# Mutating an antibody Fv against archaeal elongation factor 1-beta

The starting design is an antibody Fv set against two neighbouring stretches of archaeal elongation factor 1-beta. All structures and effects on binding here are computed, with outcomes reflecting how a structure prediction model rates each interface, and none is measured.

Target sequence: MGEVLVTYKIMPEGVETDLDGLLSKIKEKINVERIEKEPIAFGLVALKVSVRVEDAGRATEEIEKFLSELTEVGSVEVVEMTRLL

Starting design: VH: EVQLVESGGGLVQPGGSLRLSCAASGFTSRSYQMSWVRQAPGKGLEWVANITVKTGSTYYLDSLKGRFTISRDNAKNSLYLQMNSLRAEDTAVYYCARLVLRKGEISYPWGQGTLVTVSS VL: DIQMTQSPSSLSASVGDRVTITCRASQGISNSVAWYQQKPGKAPKLLLYAAKSRQSGVPSRFSGSGSGTDFTLTISSLQPEDFATYYCQQNLSYVLTFGQGTKVEIK

In silico complex, binder last:
């Protein structure tokens, strides 16, 4: 079973959330492969982070839980999964 | 299903005051901010004010600062606009709108509007 | 403030026509543009955000393009329900600005 690249869309708690600070907290716990800031509307910017995992079921859920528990995070959703060869 | 209903509009003399209310119902989605937007008769849209959900920070169109106050009551799921020192140019339909996350996507529902007429 | 200049102010078109509406920002706003549809007597409805992202439930005939200062809303094949006024809006910062609107009328 190969690795999977999982992309999380992270909506911040509010429009004033320090996205760079949030990203730093994420990087302390998770090895992030790719980062994208996606402007949404009214100053709200989502973070998209892509993470390489070996077990898309368990590891994906654990990462999602960790992200959702951060005070700076309003919601978390997996938006992409790509099997790596 | 998100429903927003404005109330409190009416006829008022120049220099008078009105308080608009916006009641939200029918949703459990996360809200990020709430807005007032107005539209004078036959004219385009003009943003009036925003308030953020978590911190309660407020932002206003510069020309309205000091006369209009946006506020919210989380317990009643309601948004307010206090309008003081009203002028003829404040005559408009006032809409409330709410930036929300629903089913992993954002949405921006609006109410039907309430008419404010400022006239002698 | 960032000014949004929308053109044309009105246009006449037939069902099935391709319609293009443009919006120019007075300074760079990246892709921080939304498009709204408003029918007479109704509140505006969000169509697109982030220049190109369609709101759920918006038909695929509505598309957006542009970045920086120049933005376009395109309706690929106009339908009877699309006769309305369309607004662009910049939302880069906390102060928001709408374009003047474009009224799309039946020919």
């Amino acid at each position: 079973m190969g690795e999977v690249l999982v992309t999380y869309k992270i909506m911040p708690e509010g429009v004033e959330t320090d996205l760079d600070g949030l990203l730093s907290k994420i990087k302390e716990k998770i090895n992030v492969e790719r980062i994208e800031k996606e402007p949404i509307a009214f100053g709200l910017v989502a973070l998209k982070v892509s993470v390489r995992v070996e077990d898309a079921g368990r590891a994906t859920e654990e990462i999602e839980k960790f992200l959702s528990e951060l005070t700076e995070v309003g919601s978390v959703e997996v938006v992409e999964m790509t099997r790596l060869l | 299903e998100v429903q927003l209903v404005e109330s409190g509009g009416g006829l008022v003399q120049p220099g008078g005051s009105l308080r608009l209310s916006c009641a939200a119902s029918g949703f459990t989605s996360r809200s990020y901010q709430m807005s007032w937007v107005r539209q004078a008769p036959g004219k385009g849209l003009e943003w009036v004010a925003n308030i953020t959900v978590k911190t309660g920070s407020t932002y206003y169109l510069d020309s309205l600062k000091g006369r209009f106050t946006i506020s919210r009551d989380n317990a009643k799921n309601s948004l307010y606009l206090q309008m003081n020192s009203l002028r003829a140019e404040d005559t408009a339909v006032y809409y409330c709108a709410r930036l929300v996350l629903r089913k992993g996507e954002i949405s921006y529902p609006w109410g039907q509007g309430t008419l404010v007429t400022v006239s002698s | 403030d960032i000014q949004m200049t929308q053109s044309p102010s009105s246009l006449s078109a037939s069902v099935g026509d391709r319609v293009t509406i443009t919006c120019r920002a007075s300074q760079g706003i990246s892709n921080s543009v939304a498009w709204y549809q408003q029918k007479p007597g109704k509140a505006p409805k969000l169509l697109l955000y982030a220049a190109k992202s369609r709101q759920s439930g918006v038909p695929s005939r509505f598309s957006g393009s542009g970045s920086g200062t120049d933005f376009t809303l395109t309706i690929s094949s106009l339908q009877p329900e699309d006769f309305a006024t369309y607004y662009c809006q910049q939302n880069l910062s906390y102060v928001l600005t709408f374009g003047q609107g474009t009224k799309v009328e039946i020919k």

H: and L: mark the antibody's heavy and light chains, and unprefixed residues belong to the target. Numbering runs sequentially along each chain.

On one side is an acidic loop, where H:R30 forms a salt bridge with E13, and H:T55, H:S57 and H:Y59 hydrogen-bond to E16. H:Y32 lies against M11, E13 and L44. On the other is the largely hydrophobic stretch from I40 to L44. H:I106 and L:Y49 cover I40, while H:L99, H:Y108, L:Q89, L:N91 and L:L96 surround F42. Each round mutates the working design, meaning the best one so far.

## Round 1: H:T55V + L:Y49F

For H:T55V + L:Y49F, the predicted effect on binding is neutral. Valine cannot keep the threonine's hydrogen bond to E16, and instead meets E13 through packing and a backbone hydrogen bond. L:F49 stays on I40 and adds A41, while H:R30 loses its bond to the G74 backbone and H:K54 leaves E13. Gains and losses may cancel, and neither mutation is kept.

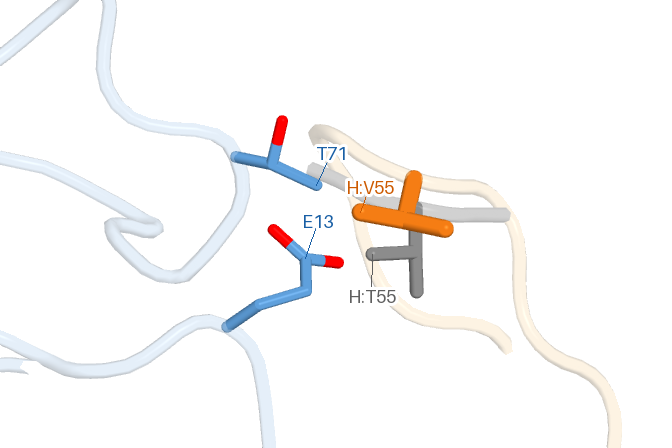
H:T55V near E13 and T71, with the old binder laid onto the new pose, the old side chain in gray, the new in orange and the target in blue. Throughout, dashed lines are the polar contacts of just the one model drawn; the text goes by what most predictions agree on, which may be fewer bonds.

## Round 2: H:Y108N

With H:Y108N, predicted binding falls. The tyrosine rests against F42, and the variant cannot be placed reliably, so its contacts are unknown. A small polar amide is probably a poor substitute for a ring beside phenylalanine. H:Y108 stays.

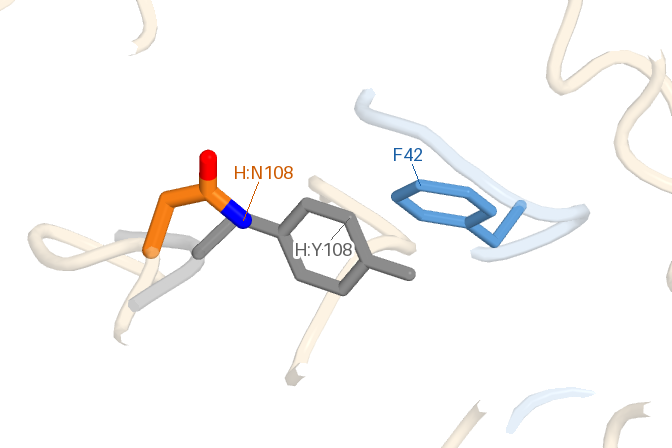
H:Y108N beside F42, with the variant laid onto the earlier pose.

## Round 3: H:K54L

The H:K54L change is predicted to help binding. Lysine packs against E13 without a salt bridge, and leucine keeps that contact while reaching G14. H:T52 gains a hydrogen bond to E16, although H:R30 loses its bond to the G74 backbone and L:Y94 leaves E16. Even beside an acidic loop, nonpolar packing seems more useful here than charge. H:K54L enters the working design.

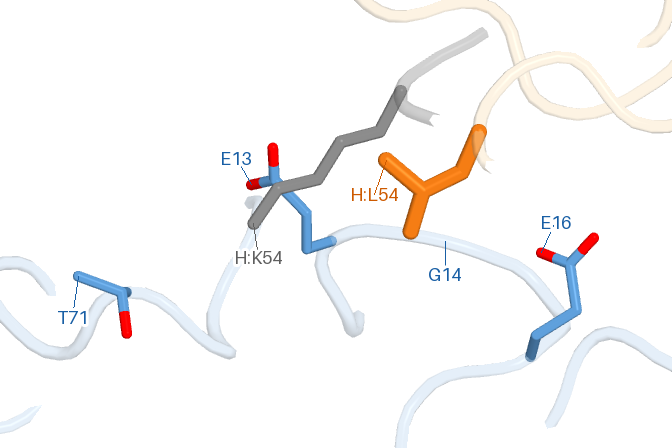
H:K54L with E13, G14, E16 and T71.

## Round 4: H:Y108D

The binder with H:Y108D is predicted to fall far short of the working design. No dependable pose emerges. Like asparagine, aspartate removes the ring next to F42, and it adds a charge that would be costly to bury, which may explain the larger drop. The tyrosine is retained.

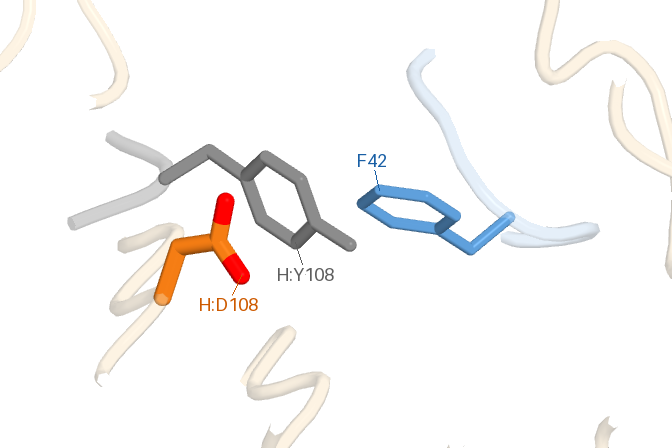
H:Y108D beside F42.

## Round 5: H:T52P + L:L92Y

The H:T52P + L:L92Y variant is expected to bind much less strongly than the working design. Beforehand, H:T52 contacts V15 and E16 and hydrogen-bonds to the latter, while L:L92 only grazes G43. The variant's placement is uncertain. Proline could distort CDR-H2 or tyrosine could crowd the interface, but the two cannot be separated, and both are dropped.

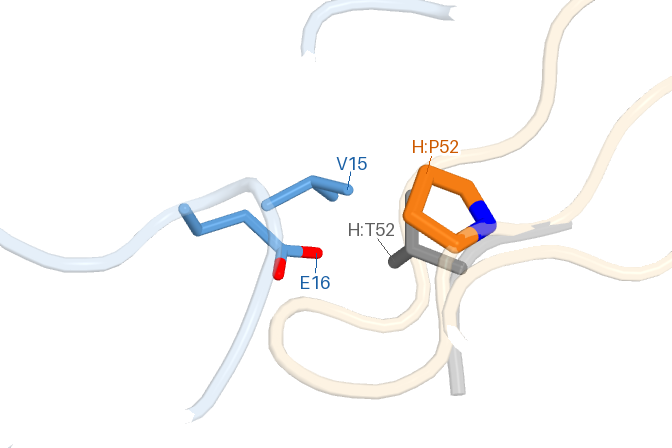
H:T52P near V15 and E16, with the variant laid onto the earlier pose.

## Round 6: H:R30K + H:T52S

Carrying H:R30K + H:T52S, the modelled binder engages the target much as before. Lysine preserves the salt bridge to E13 and trades the G74 contact for packing and a backbone hydrogen bond at E13. Serine keeps the bond to E16 but loses threonine's packing on V15 and E16. These conservative swaps appear tolerable together, though neither is adopted.

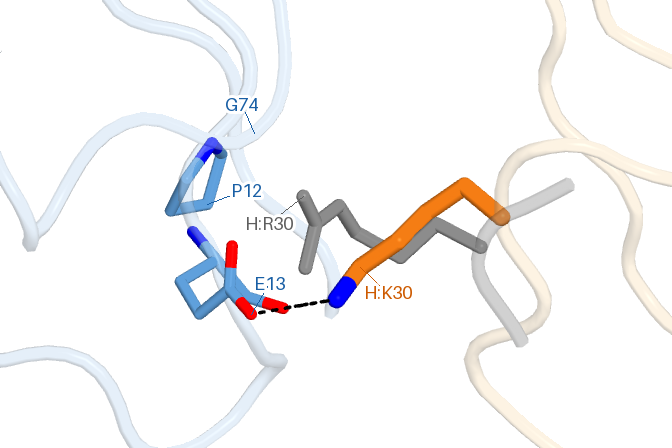
H:R30K with P12, E13 and G74.

## Round 7: H:I106Y

The computed verdict on H:I106Y is unfavorable. Isoleucine sits against I40, whereas tyrosine lies on A41 and F42, and L:L92 picks up a backbone hydrogen bond with G43. The contacts alone do not explain the decline, though a branched aliphatic group may simply fit better. H:I106 remains.

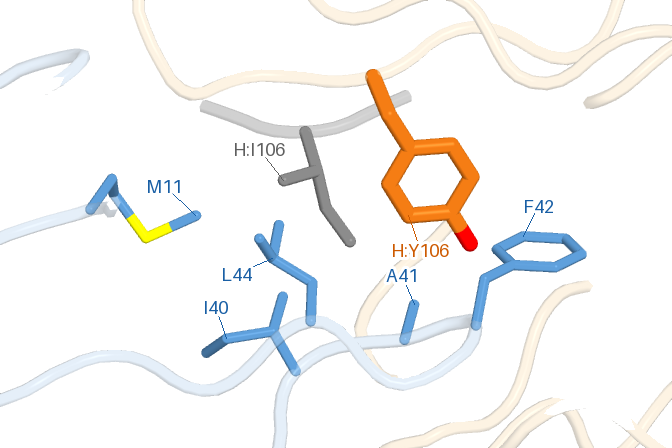
H:I106Y with M11, I40, A41, F42 and L44.

## Round 8: H:T55S + L:L96W

With H:T55S + L:L96W, predicted binding rises. The pose shifts, and H:S55 now hydrogen-bonds to E16 through both backbone and side chain. H:L54 adds its own backbone bond and packing there. Tryptophan offers F42 a broader surface than leucine, and H:I106 also reaches that ring. In exchange, H:R30 leaves G74, and H:Y32 loses L44 and a bond to the P12 backbone. Either mutation could drive the gain, and both are carried forward.

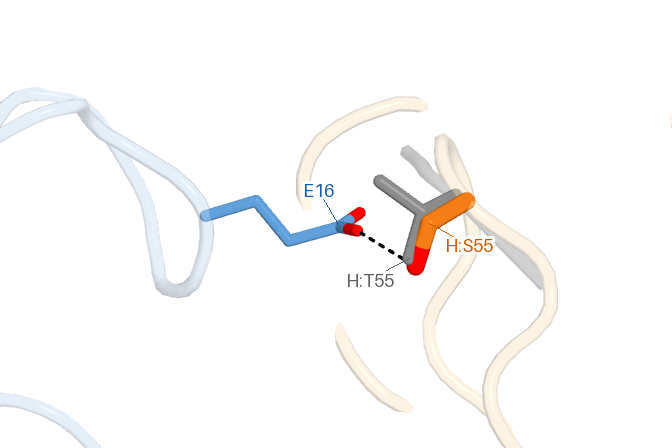
H:T55S at E16, with the old binder laid onto the new pose.

## Round 9: H:I106R + L:S32L

The H:I106R + L:S32L pair is predicted to hurt binding badly. In the working design, H:I106 lies on F42 and L44, and L:S32 hydrogen-bonds to the I40 backbone. The variant has no trustworthy pose. Arginine brings charge to a hydrophobic patch and leucine removes a hydroxyl, so either could be responsible. Both are discarded.

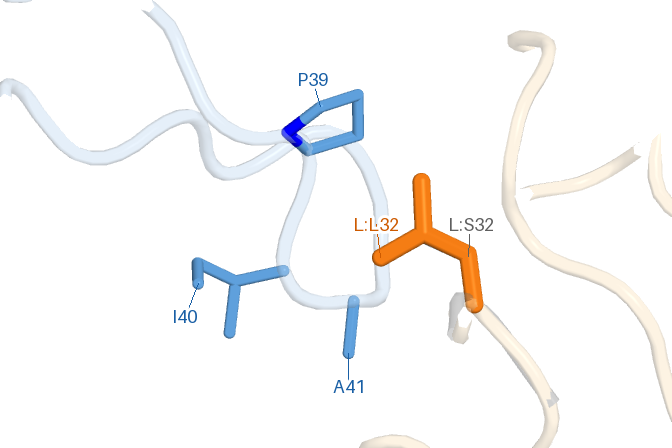
L:S32L near P39, I40 and A41, with the variant laid onto the earlier pose.

## Round 10: L:S32F

The binder with L:S32F trails the working design by a wide margin in the prediction. Phenylalanine gives up the bond to the I40 backbone and settles against P39. Although L:A34 gains F42, L:A50 loses I40, and L:N91 loses both A41 and its backbone bond with F42. The bulky ring seems to disturb the light chain's fit along this stretch, so serine stays.

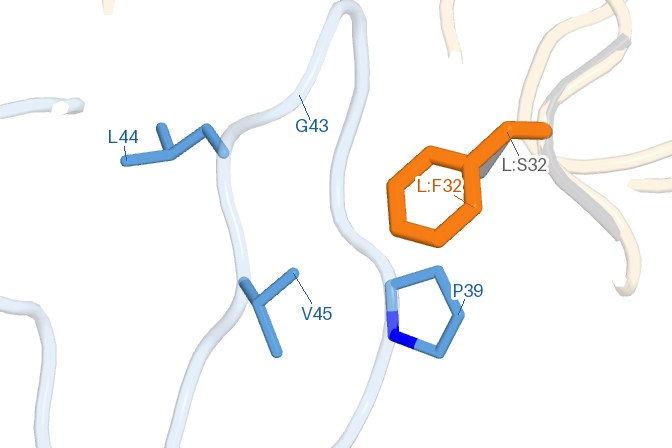
L:S32F with P39, G43, L44 and V45, the old binder laid onto the new pose.

## Round 11: H:S31Q + H:V53Y

The H:S31Q + H:V53Y variant is expected to bind about as strongly as the working design. H:S31 only brushes G14 and V15, and glutamine finds no lasting partner. H:53 skims E16 as either valine or tyrosine. Both side chains look peripheral, and the pair is not kept.

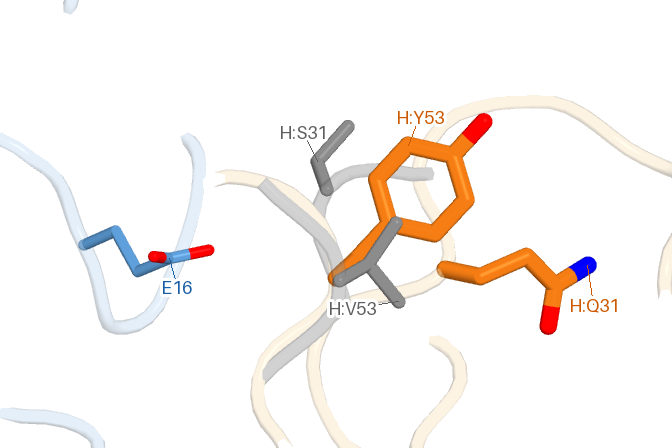
H:S31Q + H:V53Y near E16, with the old binder laid onto the new pose.

## Round 12: H:G104S

With H:G104S, the modelled binder holds the target about as readily as before. Glycine makes glancing contact with M11 and S75, and serine with S75 alone. There seems to be room for a small side chain but little for it to do. The working design is unchanged.

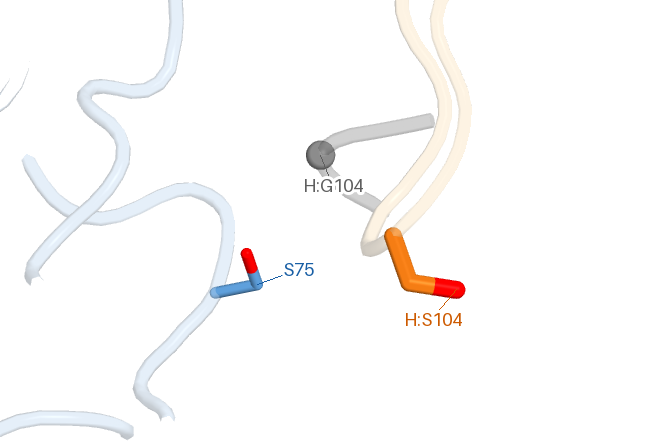
H:G104S beside S75.

## Round 13: H:T52L

For H:T52L, the computed effect on binding is favorable. Leucine forfeits threonine's hydrogen bond to E16 but still packs against that residue. Elsewhere, H:Y32 gains a hydrogen bond to E13 and L:Y94 reaches G43. With H:L54 and H:S55 already bonding to E16, a larger nonpolar neighbour may be worth more than another hydroxyl. H:T52L joins the working design.

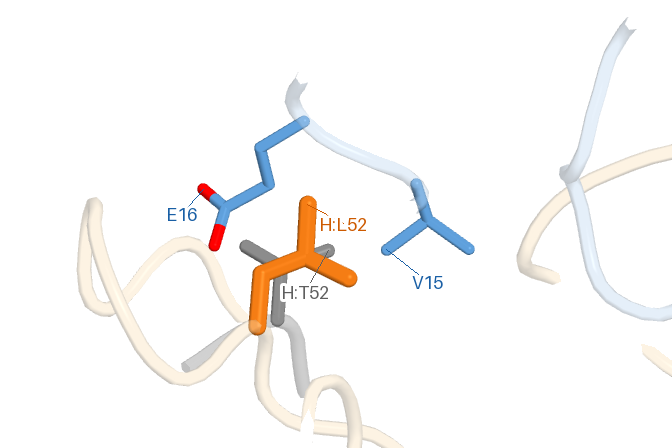
H:T52L with V15 and E16.

## Round 14: L:N91H

The L:N91H change is predicted to weaken binding sharply. Asparagine packs on A41 and F42, bonds to the F42 backbone, and pairs its own backbone with F42 and G43. Histidine keeps the packing but none of those bonds. L:S32 also loses its bond to I40, L:S30 leaves P39, and H:L101 leaves G14. The compact amide probably permits a close approach that the ring cannot, and it is retained.

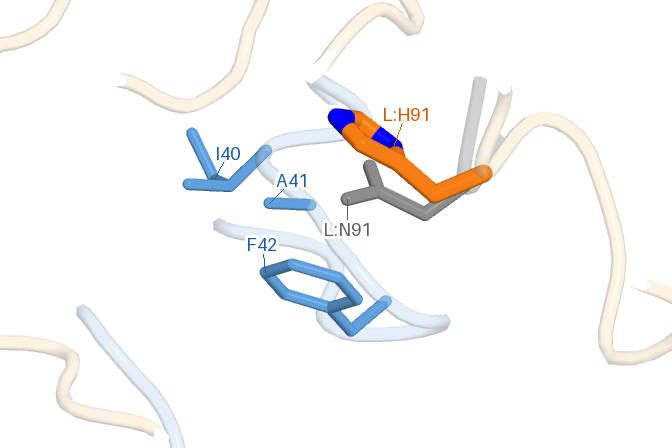
L:N91H with I40, A41 and F42.

## Round 15: L:S32M

The binder with L:S32M is predicted to underperform the working design. Methionine packs on P39 and I40 but cannot replace serine's bond to the I40 backbone. Meanwhile L:S30 loses P39, L:A50 loses I40 and L:N91 loses A41. Its flexibility may make it less disruptive than phenylalanine, yet every replacement tried here is larger and lacks the hydroxyl. L:S32 stays.

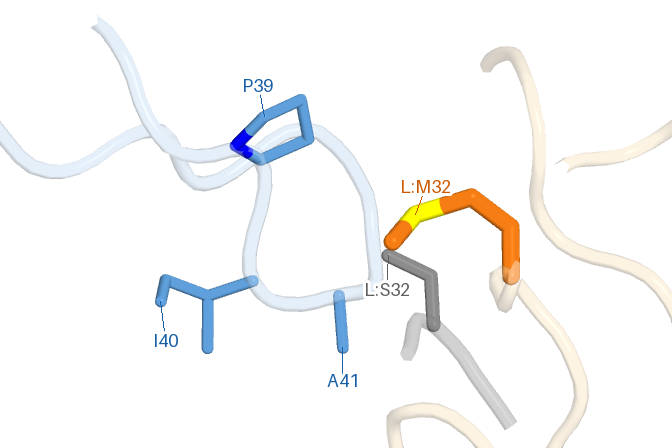
L:S32M with P39, I40 and A41.

## Round 16: H:G104P

The H:G104P variant is expected to bind far less strongly than the working design. Glycine only skirts M11, G74 and S75, so lost contacts offer little explanation, and the variant cannot be positioned with confidence. Since serine is tolerated, proline's restricted backbone may be what upsets CDR-H3. Glycine remains.

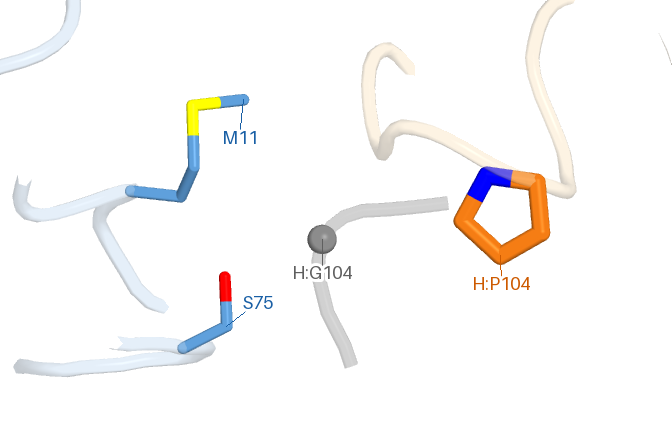
H:G104P near M11 and S75, with the variant laid onto the earlier pose.

## Round 17: H:L54G + H:S55L

Given H:L54G + H:S55L, the modelled binder takes to the target much less readily. Both backbone bonds to E16 survive, but the leucine packing at H:54 and the hydroxyl bond at H:55 disappear. L:Y94 gains a bond to the G43 backbone, and L:S30 leaves P39. Backbone bonds alone seem insufficient around E16, although neither mutation can be singled out. Both are rejected.

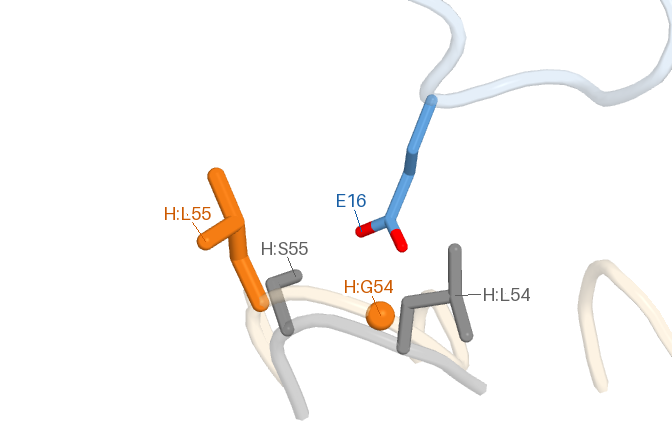
H:L54G + H:S55L at E16.

## Round 18: H:K103D

The computed effect of H:K103D on binding is neutral. Lysine lightly touches G74 and S75, and aspartate just S75. Tolerance of a charge reversal suggests that this side chain mostly faces solvent. The mutation is not kept.

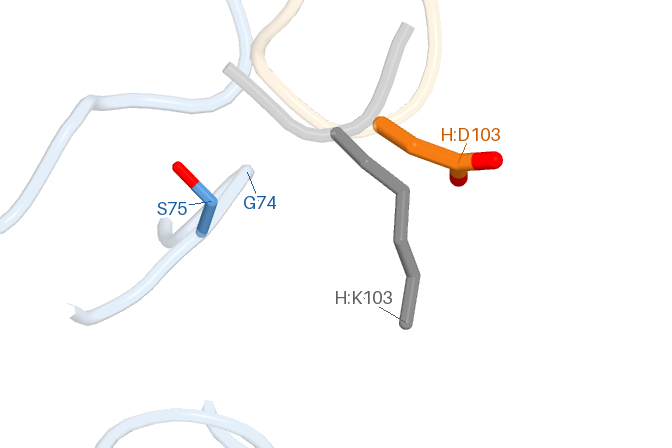
H:K103D beside G74 and S75.

## The final design

The best design of the run carries H:T52L + H:K54L + H:T55S + L:L96W. It is predicted to bind far better than the start, with moderate confidence in the modelled interface.

Final design: VH: EVQLVESGGGLVQPGGSLRLSCAASGFTSRSYQMSWVRQAPGKGLEWVANILVLSGSTYYLDSLKGRFTISRDNAKNSLYLQMNSLRAEDTAVYYCARLVLRKGEISYPWGQGTLVTVSS VL: DIQMTQSPSSLSASVGDRVTITCRASQGISNSVAWYQQKPGKAPKLLLYAAKSRQSGVPSRFSGSGSGTDFTLTISSLQPEDFATYYCQQNLSYVWTFGQGTKVEIK

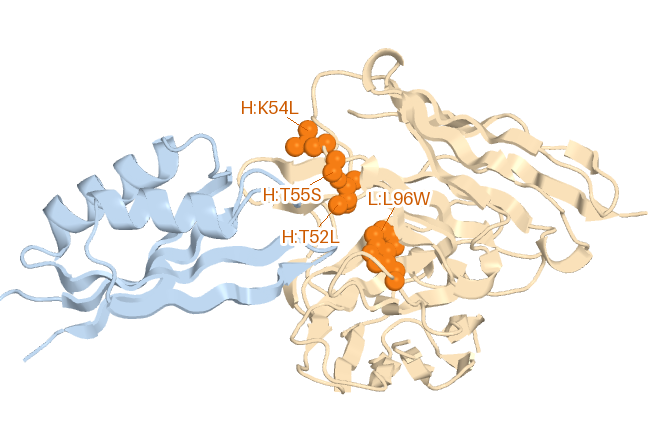
The final complex, with the target in pale blue, the binder in pale orange and side chains that differ from the start as orange spheres.

## What this target wants from a binder

The predictions favor a hydrophobic enclosure for F42, built from an aromatic ring at H:108, a branched aliphatic at H:106 and tryptophan at L:96, though the last is supported only together with H:T55S. Alongside it, they favor small polar residues against the target's backbone, with serine at L:32 for I40 and asparagine at L:91 for F42 and G43.

At the acidic loop, they favor leucines at H:52 and H:54 packing on E16, with hydrogen bonds supplied by the backbone of H:53 to H:55 and the hydroxyl of H:S55. E13 pairs with a basic residue at H:30 and hydrogen-bonds to H:Y32. The side chains at H:31, H:53 and H:103 appear to contribute little.

The changes to avoid, as predicted, are small polar or charged residues at H:108, tyrosine at H:106, bulk at L:32 or L:91, proline at H:104, and removing the packing at H:54 together with the hydroxyl at H:55.